# Mutating an antibody Fv against a putative pterin-4-alpha-carbinolamine dehydratase

The target is a putative pterin-4-alpha-carbinolamine dehydratase from bacteria.

Target sequence: MADLLNAQDIKSWLKKLPNWDHDKKHIERAFEFDDFSQAIEFVNGVAEIAEEDDHHPEIDIRYSKVTLRLSTHSEGGLTDLDFEVAEKIDTLVDE

Starting Fv, numbered sequentially along each chain: VH: QVQLVQSGAEVKKPGASVKVSCKAFGYTFKHYAMHWVRQAPGQGLEWVGWIYLRSGGTNYAQKFQGRVTMTRDTSISTAYMELSRLRSDDTAVYYCARMKPFSPPKYKLDYWGQGTMVTVSS VL: DIQMTQSPSSVSASVGDRVTIACRASQSIDKRLNWYQQRPGKAPQLLIYAADKLRSGVPSRFSGSGSGTDFTLTINSLQPEDFATYYCQQNNSKPWTFGGGTKLEIK

Computed backbone of the complex, before any changes:
């Protein structure tokens, strides 16, 4: 069970995740790949993380571009779960 | 510490096949891609292809298409490259090298195996 | 295929010298170029990625520059351990291709 984060906690998390954008009740990140096959390989990695954590992003795939959005709909905003999944997704790409 | 350890040297006759292994240590194997690069004696480096270690999806240089098969066994953190219908100009050291796969434009082969000499002689 | 042309094919230099190695792509590869060092009998090692970014742990005397088609690896204050062959590699288009190599010999 995860609780809604306050603005200070959100700010603290975003410092750790500089590539994620905050928009009110969600965070999102866009990823650019070389082709559709690579984008799908990435999405399958995201899917594995989401299933492990039982917390799933919205996934928008436009050819070689993938946009991920995270929020905790049951809480009406952002929780630690959103940022923990985002952190794990970041491990799929270059550090 | 990251390490890639390859199988030992092979001597083959033309027309045979060879299968080289590359065992990974010190990191989460399936989060990476594995490249294969070869180097003929006294020559430069030539890219053979890569395999995504999570899915097993492959990309081969067209020169090797139809003769090369890359596979992996995630349970033992090992990648394989098999090259068939060998000819004398396949004589080379074959290297495995890992890459974090989803990092354009920052692709890099950051850790390499020690190489496996494959000699094809009649 | 994108062809990578390195020059010179070999160079002799003394400890302390500044050495530059050129790499030219047959078409634009933006900054999708890496440099590798290969010492005799050893596997290649990554030095520079994305044209100008130094791999962690590589001495600061190594630097890379360029974008598009023309790239340079520079070694300032050459050391004895820099005796090796240097390869550029593009990762813009498959197949990934390497330059022919530059053998650096220490006088």
């Amino acid at each position: 069970m995860a609780d809604l984060l306050n603005a200070q906690d959100i700010k603290s998390w975003l410092k750790k995740l500089p590539n994620w954008d905050h928009d009110k009740k969600h965070i999102e990140r866009a990823f650019e790949f070389d082709d559709f096959s690579q984008a799908i390989e990435f999405v399958n990695g995201v899917a594995e993380i989401a299933e492990e954590d039982d917390h799933h992003p919205e996934i928008d795939i436009r050819y070689s571009k993938v946009t991920l959005r995270l929020s905790t709909h049951s809480e009406g905003g952002l929780t630690d779960l959103d940022f923990e999944v985002a952190e794990k997704i970041d491990t799929l790409v270059d550090e | 510490q990251v390490q890639l350890v390859q199988s030992g040297a092979e001597v083959k006759k033309p027309g045979a096949s060879v299968k080289v292994s590359c065992k990974a240590f010190g990191y989460t194997f399936k989060h990476y891609a594995m490249h294969w690069v070869r180097q003929a004696p006294g020559q430069g480096l030539e890219w053979v292809g890569w395999i995504y270690l999570r899915s097993g999806g492959t990309n081969y240089a067209q020169k090797f298409q139809g003769r090369v098969t890359m596979t992996r066994d995630t349970s033992i953190s090992t990648a394989y490259m098999e090259l068939s219908r060998l000819r004398s100009d396949d004589t080379a050291v074959y290297y495995c090298a890992r890459m974090k796969p989803f990092s354009p434009p920052k692709y890099k082969l950051d850790y390499w195996g020690q190489g496996t000499m494959v000699t094809v002689s009649s | 295929d994108i062809q990578m042309t390195q020059s010179p094919s070999s160079v002799s230099a003394s400890v302390g010298d500044r050495v530059t190695i050129a790499c030219r792509a047959s078409q634009s590869i933006d900054k999708r170029l890496n440099w590798y060092q290969q010492r005799p009998g050893k596997a290649p090692q990554l030095l520079i990625y994305a044209a100008d970014k130094l791999r962690s742990g590589v001495p600061s005397r190594f630097s890379g520059s360029g974008s598009g088609t023309d790239f340079t690896l520079t070694i300032n204050s050459l050391q004895p351990e820099d005796f090796a062959t240097y390869y550029c590699q593009q990762n813009n288009s498959k197949p990934w291709t390497f330059g022919g190599g530059t053998k650096l010999e220490i006088k």

All structures and binding changes described here are computed predictions, not measurements.

## 1. Heavy-chain Lys100Thr

Lys100 in CDR-H3 hydrogen-bonds to the backbone of target Thr91 and rests against Leu92 and Val93. Following Lys100Thr, predicted binding is reduced, so the starting design remains the current lead.

Threonine touches target Val93 and Asp94 but misses Thr91 and Leu92. A short, branched side chain may cover too little of the target's C-terminal stretch.

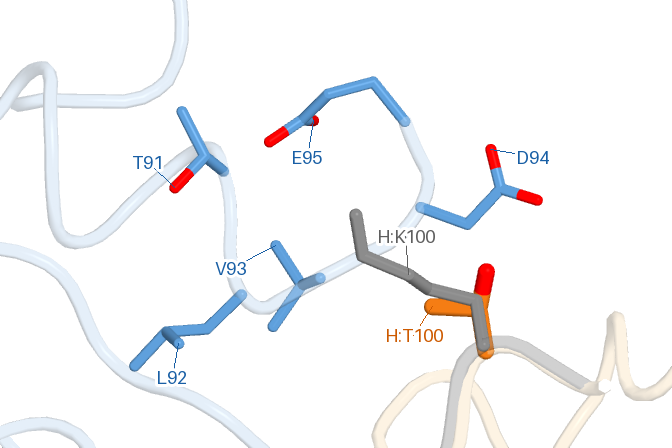
Heavy-chain Lys100Thr near target Thr91 to Glu95, with the old side chain gray, the new one orange and target residues blue. Only one of the repeated predictions is pictured each time, with dashes for its possible hydrogen bonds; the text goes by what most predictions agree on, which may be fewer bonds.

## 2. Heavy-chain Tyr52His

Tyr52 in CDR-H2 lies against Glu41, on a target helix. After Tyr52His, the modelled affinity is lower, and the mutation is dropped.

Histidine only grazes the glutamate. Its smaller ring probably cannot supply the broad contact surface of tyrosine.

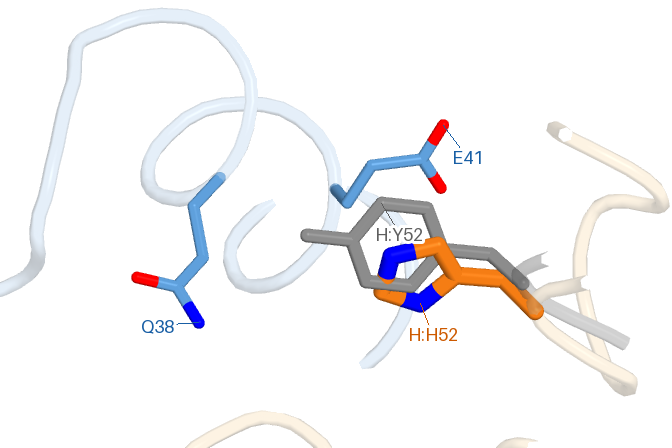
Heavy-chain Tyr52His beside target Gln38 and Glu41.

## 3. Heavy-chain Tyr52Asn

This variant removes the ring that lies against target Glu41 altogether. With Tyr52Asn in the binder, predicted binding goes down sharply, and tyrosine stays.

Asparagine hydrogen-bonds to Glu41, while heavy-chain Ser55 loses its own bond to that residue. Heavy-chain Lys100 gains a bond to the backbone of target Val93. Both replacements suggest that a large aromatic face serves position 52 better than a smaller polar group.

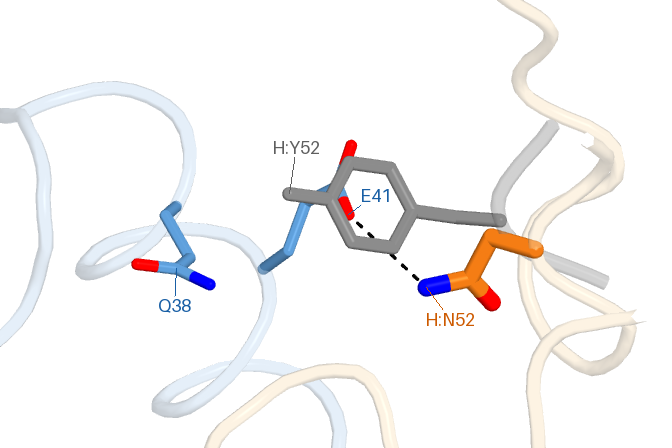
Heavy-chain Tyr52Asn beside target Gln38 and Glu41.

## 4. Heavy-chain Phe102Val

Phe102 in CDR-H3 nestles among target Phe33, Gln38, Glu41, Phe42 and Leu92. The prediction for Phe102Val: probably a much worse binder. The current lead is unchanged.

Valine loses all those neighbours and touches only target Val93. Next door, heavy-chain Pro101 loses its backbone hydrogen bond to target Gln38, and heavy-chain Ser103 no longer rests on target Asp94. Valine seems too small for this largely hydrophobic pocket.

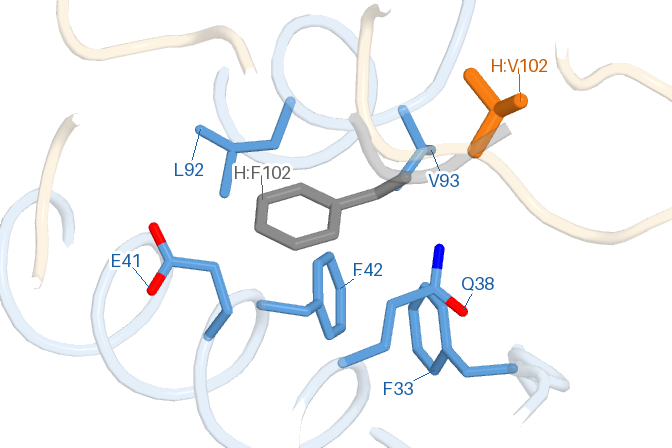
Heavy-chain Phe102Val among target Phe33, Gln38, Glu41, Phe42, Leu92 and Val93.

## 5. Heavy-chain Ser55Ile

The binder is changed by Ser55Ile, replacing a CDR-H2 serine that hydrogen-bonds to target Glu41. What follows is a predicted impairment of binding, so serine is kept.

Isoleucine touches target Asn44 but has no hydroxyl to offer Glu41. CDR-H3 contacts also change, with heavy-chain Lys100 leaving target Leu92 and Val93 and heavy-chain Lys108 gaining a salt bridge to target Glu95. The added bulk, the lost hydrogen bond or both may be responsible.

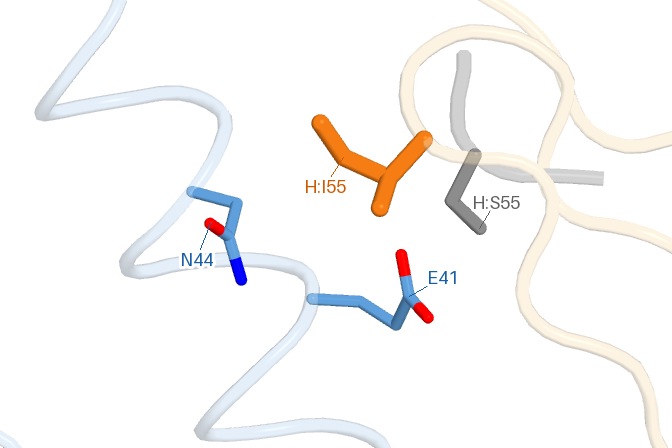
Heavy-chain Ser55Ile near target Glu41 and Asn44.

## 6. Heavy-chain Lys100Phe

An aromatic ring replaces the lysine that contacts target Thr91, Leu92 and Val93. Following Lys100Phe, computed binding is essentially unaltered, and the current lead keeps lysine.

Phenylalanine lies along target Val93, Asp94 and Glu95, and heavy-chain Lys108 switches its salt bridge from Asp94 to Glu95. Set beside the threonine variant, this suggests that size and reach matter more at position 100 than charge or the bond to Thr91.

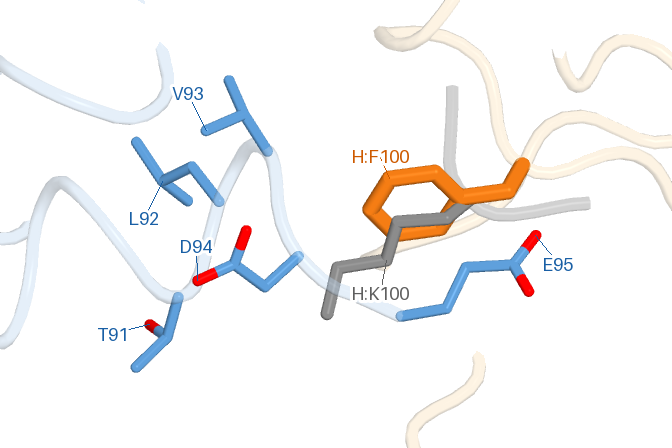
Heavy-chain Lys100Phe near target Thr91 to Glu95.

## 7. Heavy-chain Gly57Ile

Gly57 in CDR-H2 makes only glancing contact with target Glu41. After Gly57Ile, the expected affinity is lower, and glycine stays.

Isoleucine merely brushes target Ser37 and Glu41. Heavy-chain Arg54 gains contact with target Asn44, but CDR-H3 loses some packing against target Phe33, Leu92 and Val93. The local contacts do not explain the result; the loop may depend on glycine's backbone freedom.

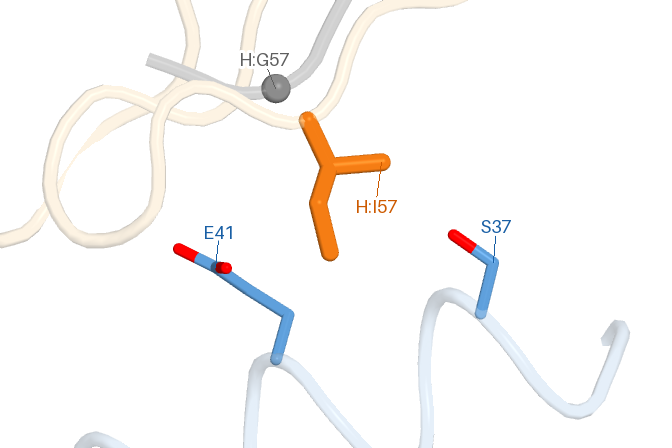
Heavy-chain Gly57Ile near target Ser37 and Glu41.

## 8. Heavy-chain Tyr107Lys

Tyr107 in CDR-H3 hydrogen-bonds to target Asp34 and Gln38 and leans on Asp34. If Tyr107Lys is made, predicted binding goes down, so it is not carried forward.

Lysine forms a salt bridge with Asp34, but light-chain Arg32 loses its own, and the bond to Gln38 disappears. The bridge from heavy-chain Lys108 to target Asp94 also goes, although CDR-H3 gains hydrogen bonds to the target backbone. The new charge probably competes for an aspartate that already has a partner.

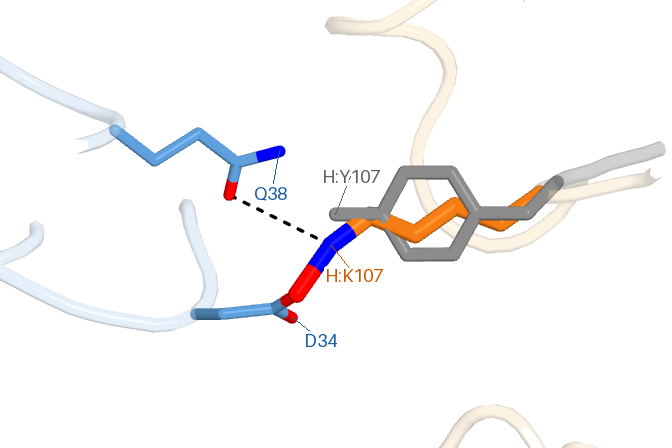
Heavy-chain Tyr107Lys beside target Asp34 and Gln38.

## 9. Heavy-chain Lys108Arg

Lys108 in CDR-H3 forms a salt bridge with target Asp94. The prediction for Lys108Arg: probably a better binder. This variant becomes the current lead.

Arginine keeps the bridge, and heavy-chain Lys106 gains a hydrogen bond to the backbone of target Glu95. Heavy-chain Tyr107 lets go of target Asp34, and heavy-chain Pro101 loses its bond to target Gln38. Arginine's longer side chain and broad guanidinium group may seat the loop better against the acidic C-terminus.

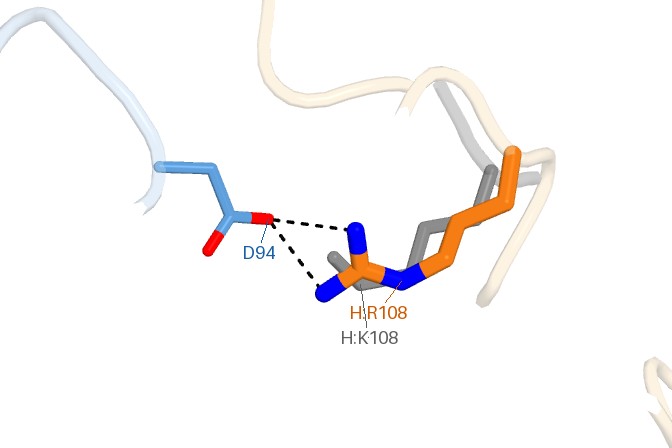
Heavy-chain Lys108Arg beside target Asp94.

## 10. Heavy-chain Tyr107His

In the current lead, Tyr107 retains just its hydrogen bond to target Gln38. The binder is changed by Tyr107His, with no net effect predicted for binding. Tyrosine stays.

Histidine scarcely reaches Gln38, which suggests that this bond contributes little here. That fits the idea that the earlier lysine suffers mainly from disturbing neighbouring charge pairs.

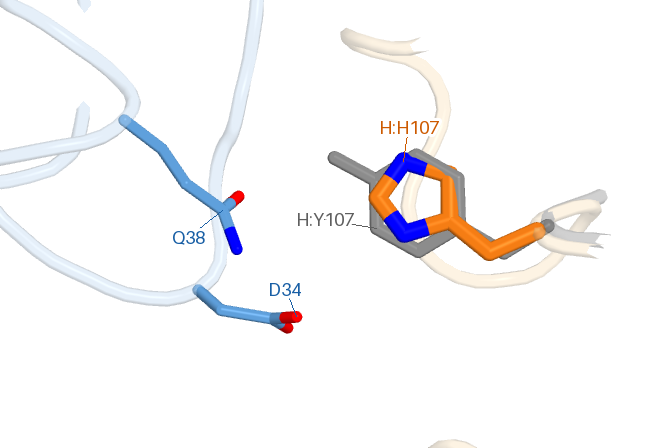
Heavy-chain Tyr107His beside target Asp34 and Gln38.

## 11. Heavy-chain Lys30Arg

Lys30 in CDR-H1 forms a salt bridge with Glu48 on the target helix. Following Lys30Arg, predicted binding is enhanced, and the mutation joins Lys108Arg in the current lead.

Arginine preserves that bridge. Heavy-chain Arg54 moves its own salt bridge from target Glu48 to Glu41 and gains contact with Asn44. The benefit may come from a better spread of charge, with each glutamate now paired with its own arginine.

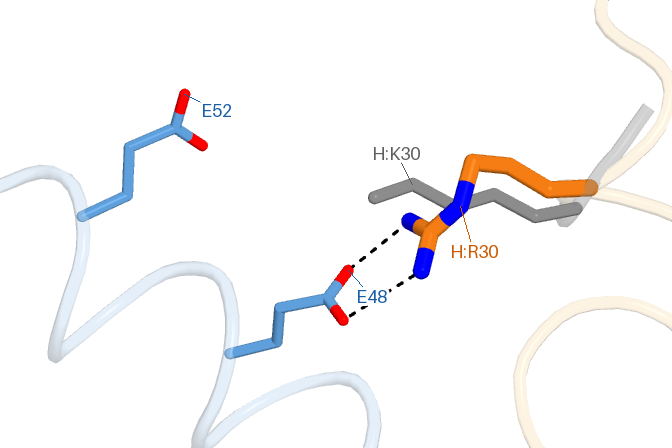
Heavy-chain Lys30Arg near target Glu48 and Glu52.

## 12. Heavy-chain Phe102Leu

Phe102 now sits against target Phe33, Glu41, Phe42 and Leu92. After Phe102Leu, the computed affinity is far lower, and phenylalanine is retained.

Leucine still touches target Phe33, Glu41 and Phe42 and adds Gln38 and Val93, but loses Leu92. Heavy-chain Arg54 returns its salt bridge to target Glu48. Given the valine result too, hydrophobicity alone appears insufficient: a flat aromatic ring probably fits the target's phenylalanines more closely.

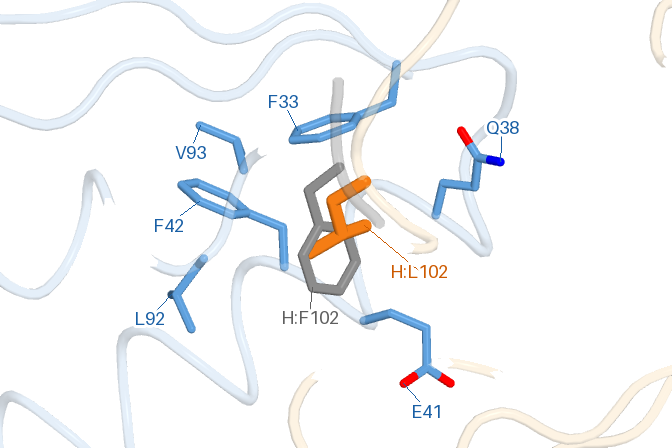
Heavy-chain Phe102Leu among target Phe33, Gln38, Glu41, Phe42, Leu92 and Val93.

## 13. Heavy-chain Ser55Asn

Ser55, hydrogen-bonded to target Glu41, is exchanged for a larger polar residue. With Ser55Asn in place, modelled binding goes down steeply, and the variant is set aside.

Asparagine also bonds to Glu41, so that contact does not explain the drop. Farther away, heavy-chain Lys106 loses packing against target Glu95, and light-chain Lys94 loses its salt bridge to target Asp35. As with isoleucine, extra bulk here may disturb how the Fv sits.

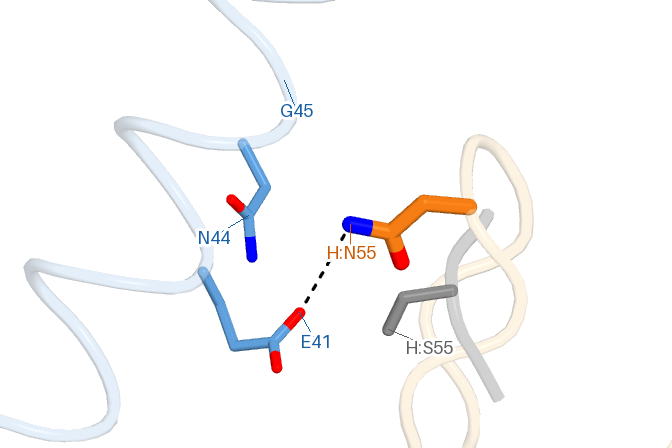
Heavy-chain Ser55Asn near target Glu41, Asn44 and Gly45.

## 14. Heavy-chain Arg54Ile

Arg54 in CDR-H2 forms a salt bridge with target Glu41, hydrogen-bonds to its backbone and stretches along Asn44, Gly45 and Glu48. The prediction for Arg54Ile: probably a far weaker binder. Arginine stays.

Isoleucine keeps only the contact with Asn44. New packing of heavy-chain His31 and Lys100 against target Leu92 does not compensate. This acidic helix face likely calls for both the length and the charge of arginine.

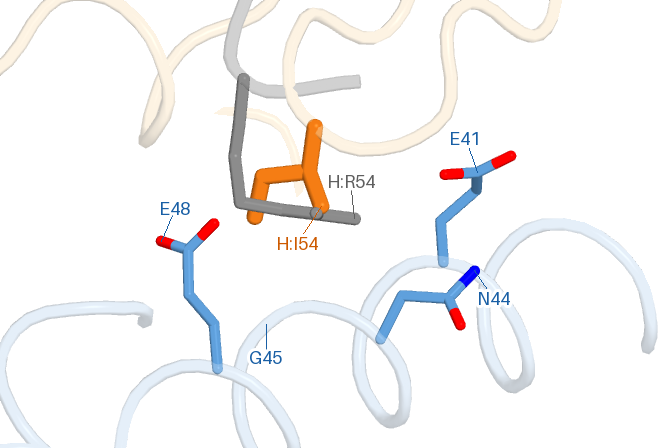
Heavy-chain Arg54Ile beside target Glu41, Asn44, Gly45 and Glu48.

## 15. Heavy-chain Pro104Thr

The binder is changed by Pro104Thr, at a CDR-H3 proline that rests on target Phe33 and Asp34. The predicted consequence is impaired binding, and proline is kept.

The Fv shifts on the target, leaving threonine in only faint contact with target Val93 and Glu95. Heavy-chain Ser103 loses its hydrogen bond to the backbone of target Asp94. Proline's rigid ring probably shapes the loop as well as providing contact surface.

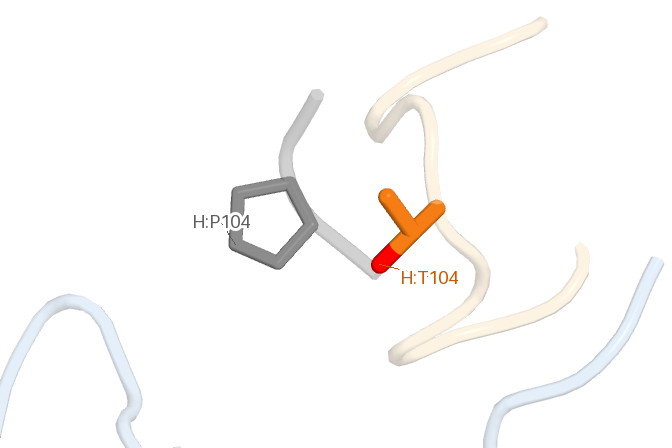
Heavy-chain Pro104Thr, with the previous binder overlaid on the new pose and no target residue near enough to be drawn.

## 16. Light-chain Arg32Tyr

Arg32 in CDR-L1 forms a salt bridge with target Asp34. Following Arg32Tyr, predicted binding is greatly reduced, and the current lead stands.

Tyrosine finds no consistent partner on the target. Heavy-chain Arg54 also trades its bridge with target Glu41 for one with Glu48 and leaves Asn44. The simplest reading is that the acidic loop around Asp34 needs a positive partner at this position.

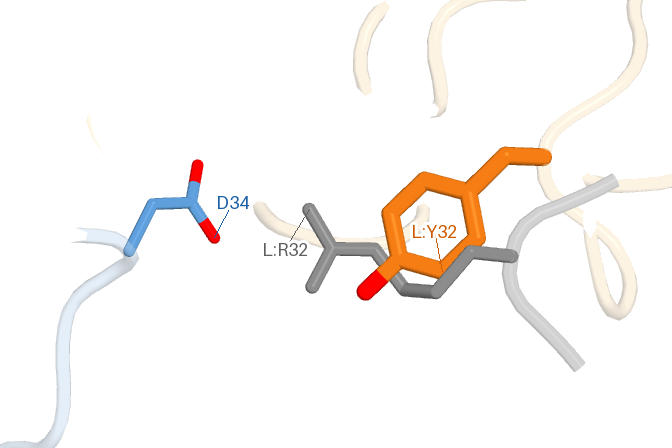
Light-chain Arg32Tyr near target Asp34.

## 17. Heavy-chain Ser103Asn

Ser103 in CDR-H3 touches target Asp94 and hydrogen-bonds to its backbone. After Ser103Asn, the expected affinity is about the same, so serine remains.

Asparagine keeps the backbone bond and rests against target Val93, while heavy-chain Tyr107 gains contact with target Gln38. A modestly larger polar residue seems acceptable when the bond survives.

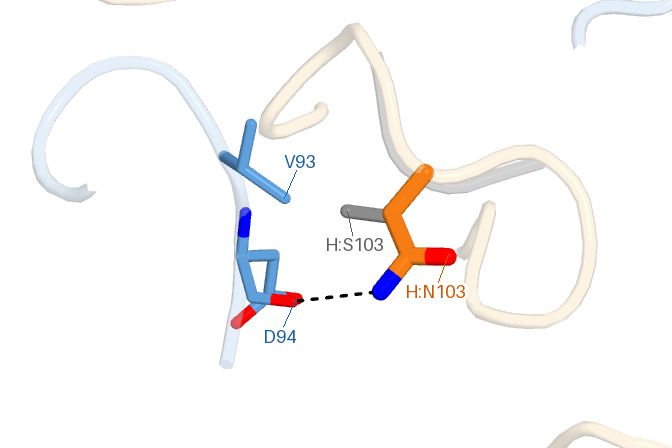
Heavy-chain Ser103Asn beside target Val93 and Asp94.

## 18. Heavy-chain Ser103Tyr

The same serine, bonded to the backbone of target Asp94, now becomes aromatic. If Ser103Tyr is made, predicted binding goes down by a wide margin, and the mutation is dropped.

Tyrosine lies against target Asp94 and Glu95 without making the backbone bond. Heavy-chain Lys100 loses contact with target Val93, and heavy-chain Arg54 again moves its bridge from target Glu41 to Glu48. The ring probably holds its hydroxyl too far out to do what serine and asparagine do.

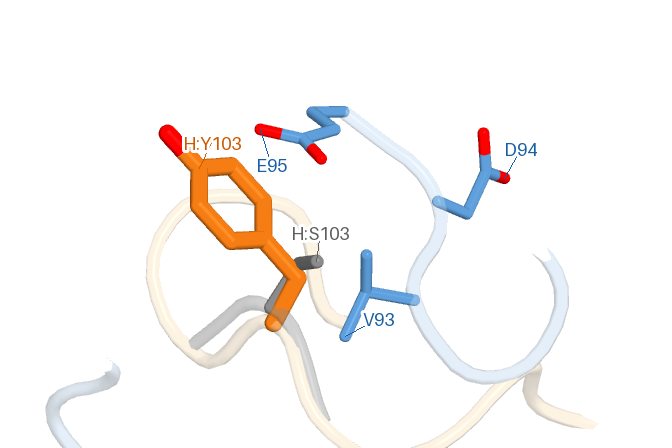
Heavy-chain Ser103Tyr beside target Val93, Asp94 and Glu95.

## The resulting design

The best design overall carries heavy-chain Lys30Arg and Lys108Arg, with the light chain unchanged. It is predicted to bind better than the starting Fv, and its interface is modelled with confidence.

Final sequence: VH: QVQLVQSGAEVKKPGASVKVSCKAFGYTFRHYAMHWVRQAPGQGLEWVGWIYLRSGGTNYAQKFQGRVTMTRDTSISTAYMELSRLRSDDTAVYYCARMKPFSPPKYRLDYWGQGTMVTVSS VL: DIQMTQSPSSVSASVGDRVTIACRASQSIDKRLNWYQQRPGKAPQLLIYAADKLRSGVPSRFSGSGSGTDFTLTINSLQPEDFATYYCQQNNSKPWTFGGGTKLEIK

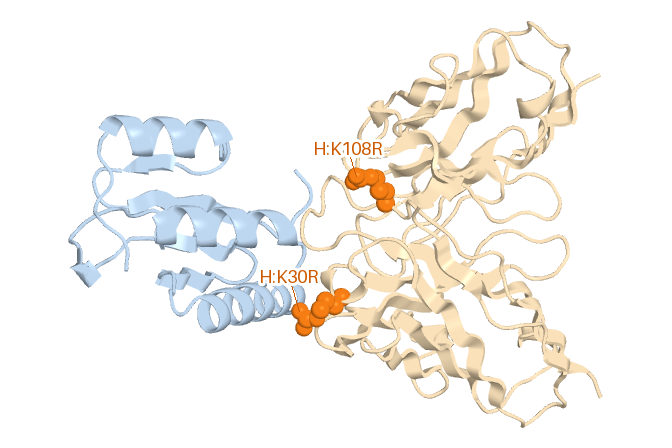
The whole final complex, with the target pale blue, the binder pale orange and the side chains of heavy-chain Arg30 and Arg108 as orange spheres.

## What this target wants from a binder

The predictions favor an aromatic anchor surrounded by positive charge. Heavy-chain Phe102 supplies the anchor against target Phe33, Phe42 and Leu92, while heavy-chain Tyr52 covers target Glu41. Heavy-chain Arg30, Arg54 and Arg108 pair with target Glu48, Glu41 and Asp94, respectively, and arginine is preferred to lysine at 30 and 108. Light-chain Arg32 and Lys94 meet target Asp34 and Asp35, although Lys94 itself is untested.

Around these contacts, the predictions favor a heavy chain with small residues at 55 and 57, proline at 104, a long or large side chain at 100, and a compact hydrogen-bonding one at 103. Heavy-chain position 107 accepts tyrosine or histidine.

They argue against shrinking the aromatic residues at heavy-chain 52 and 102, adding bulk at 55 or 57, placing a large ring at 103, or swapping heavy-chain Arg54 or light-chain Arg32 for an uncharged residue. Extra positive charge is not automatically useful either: lysine at heavy-chain 107 gains a salt bridge while existing ones are lost, and predicted binding falls.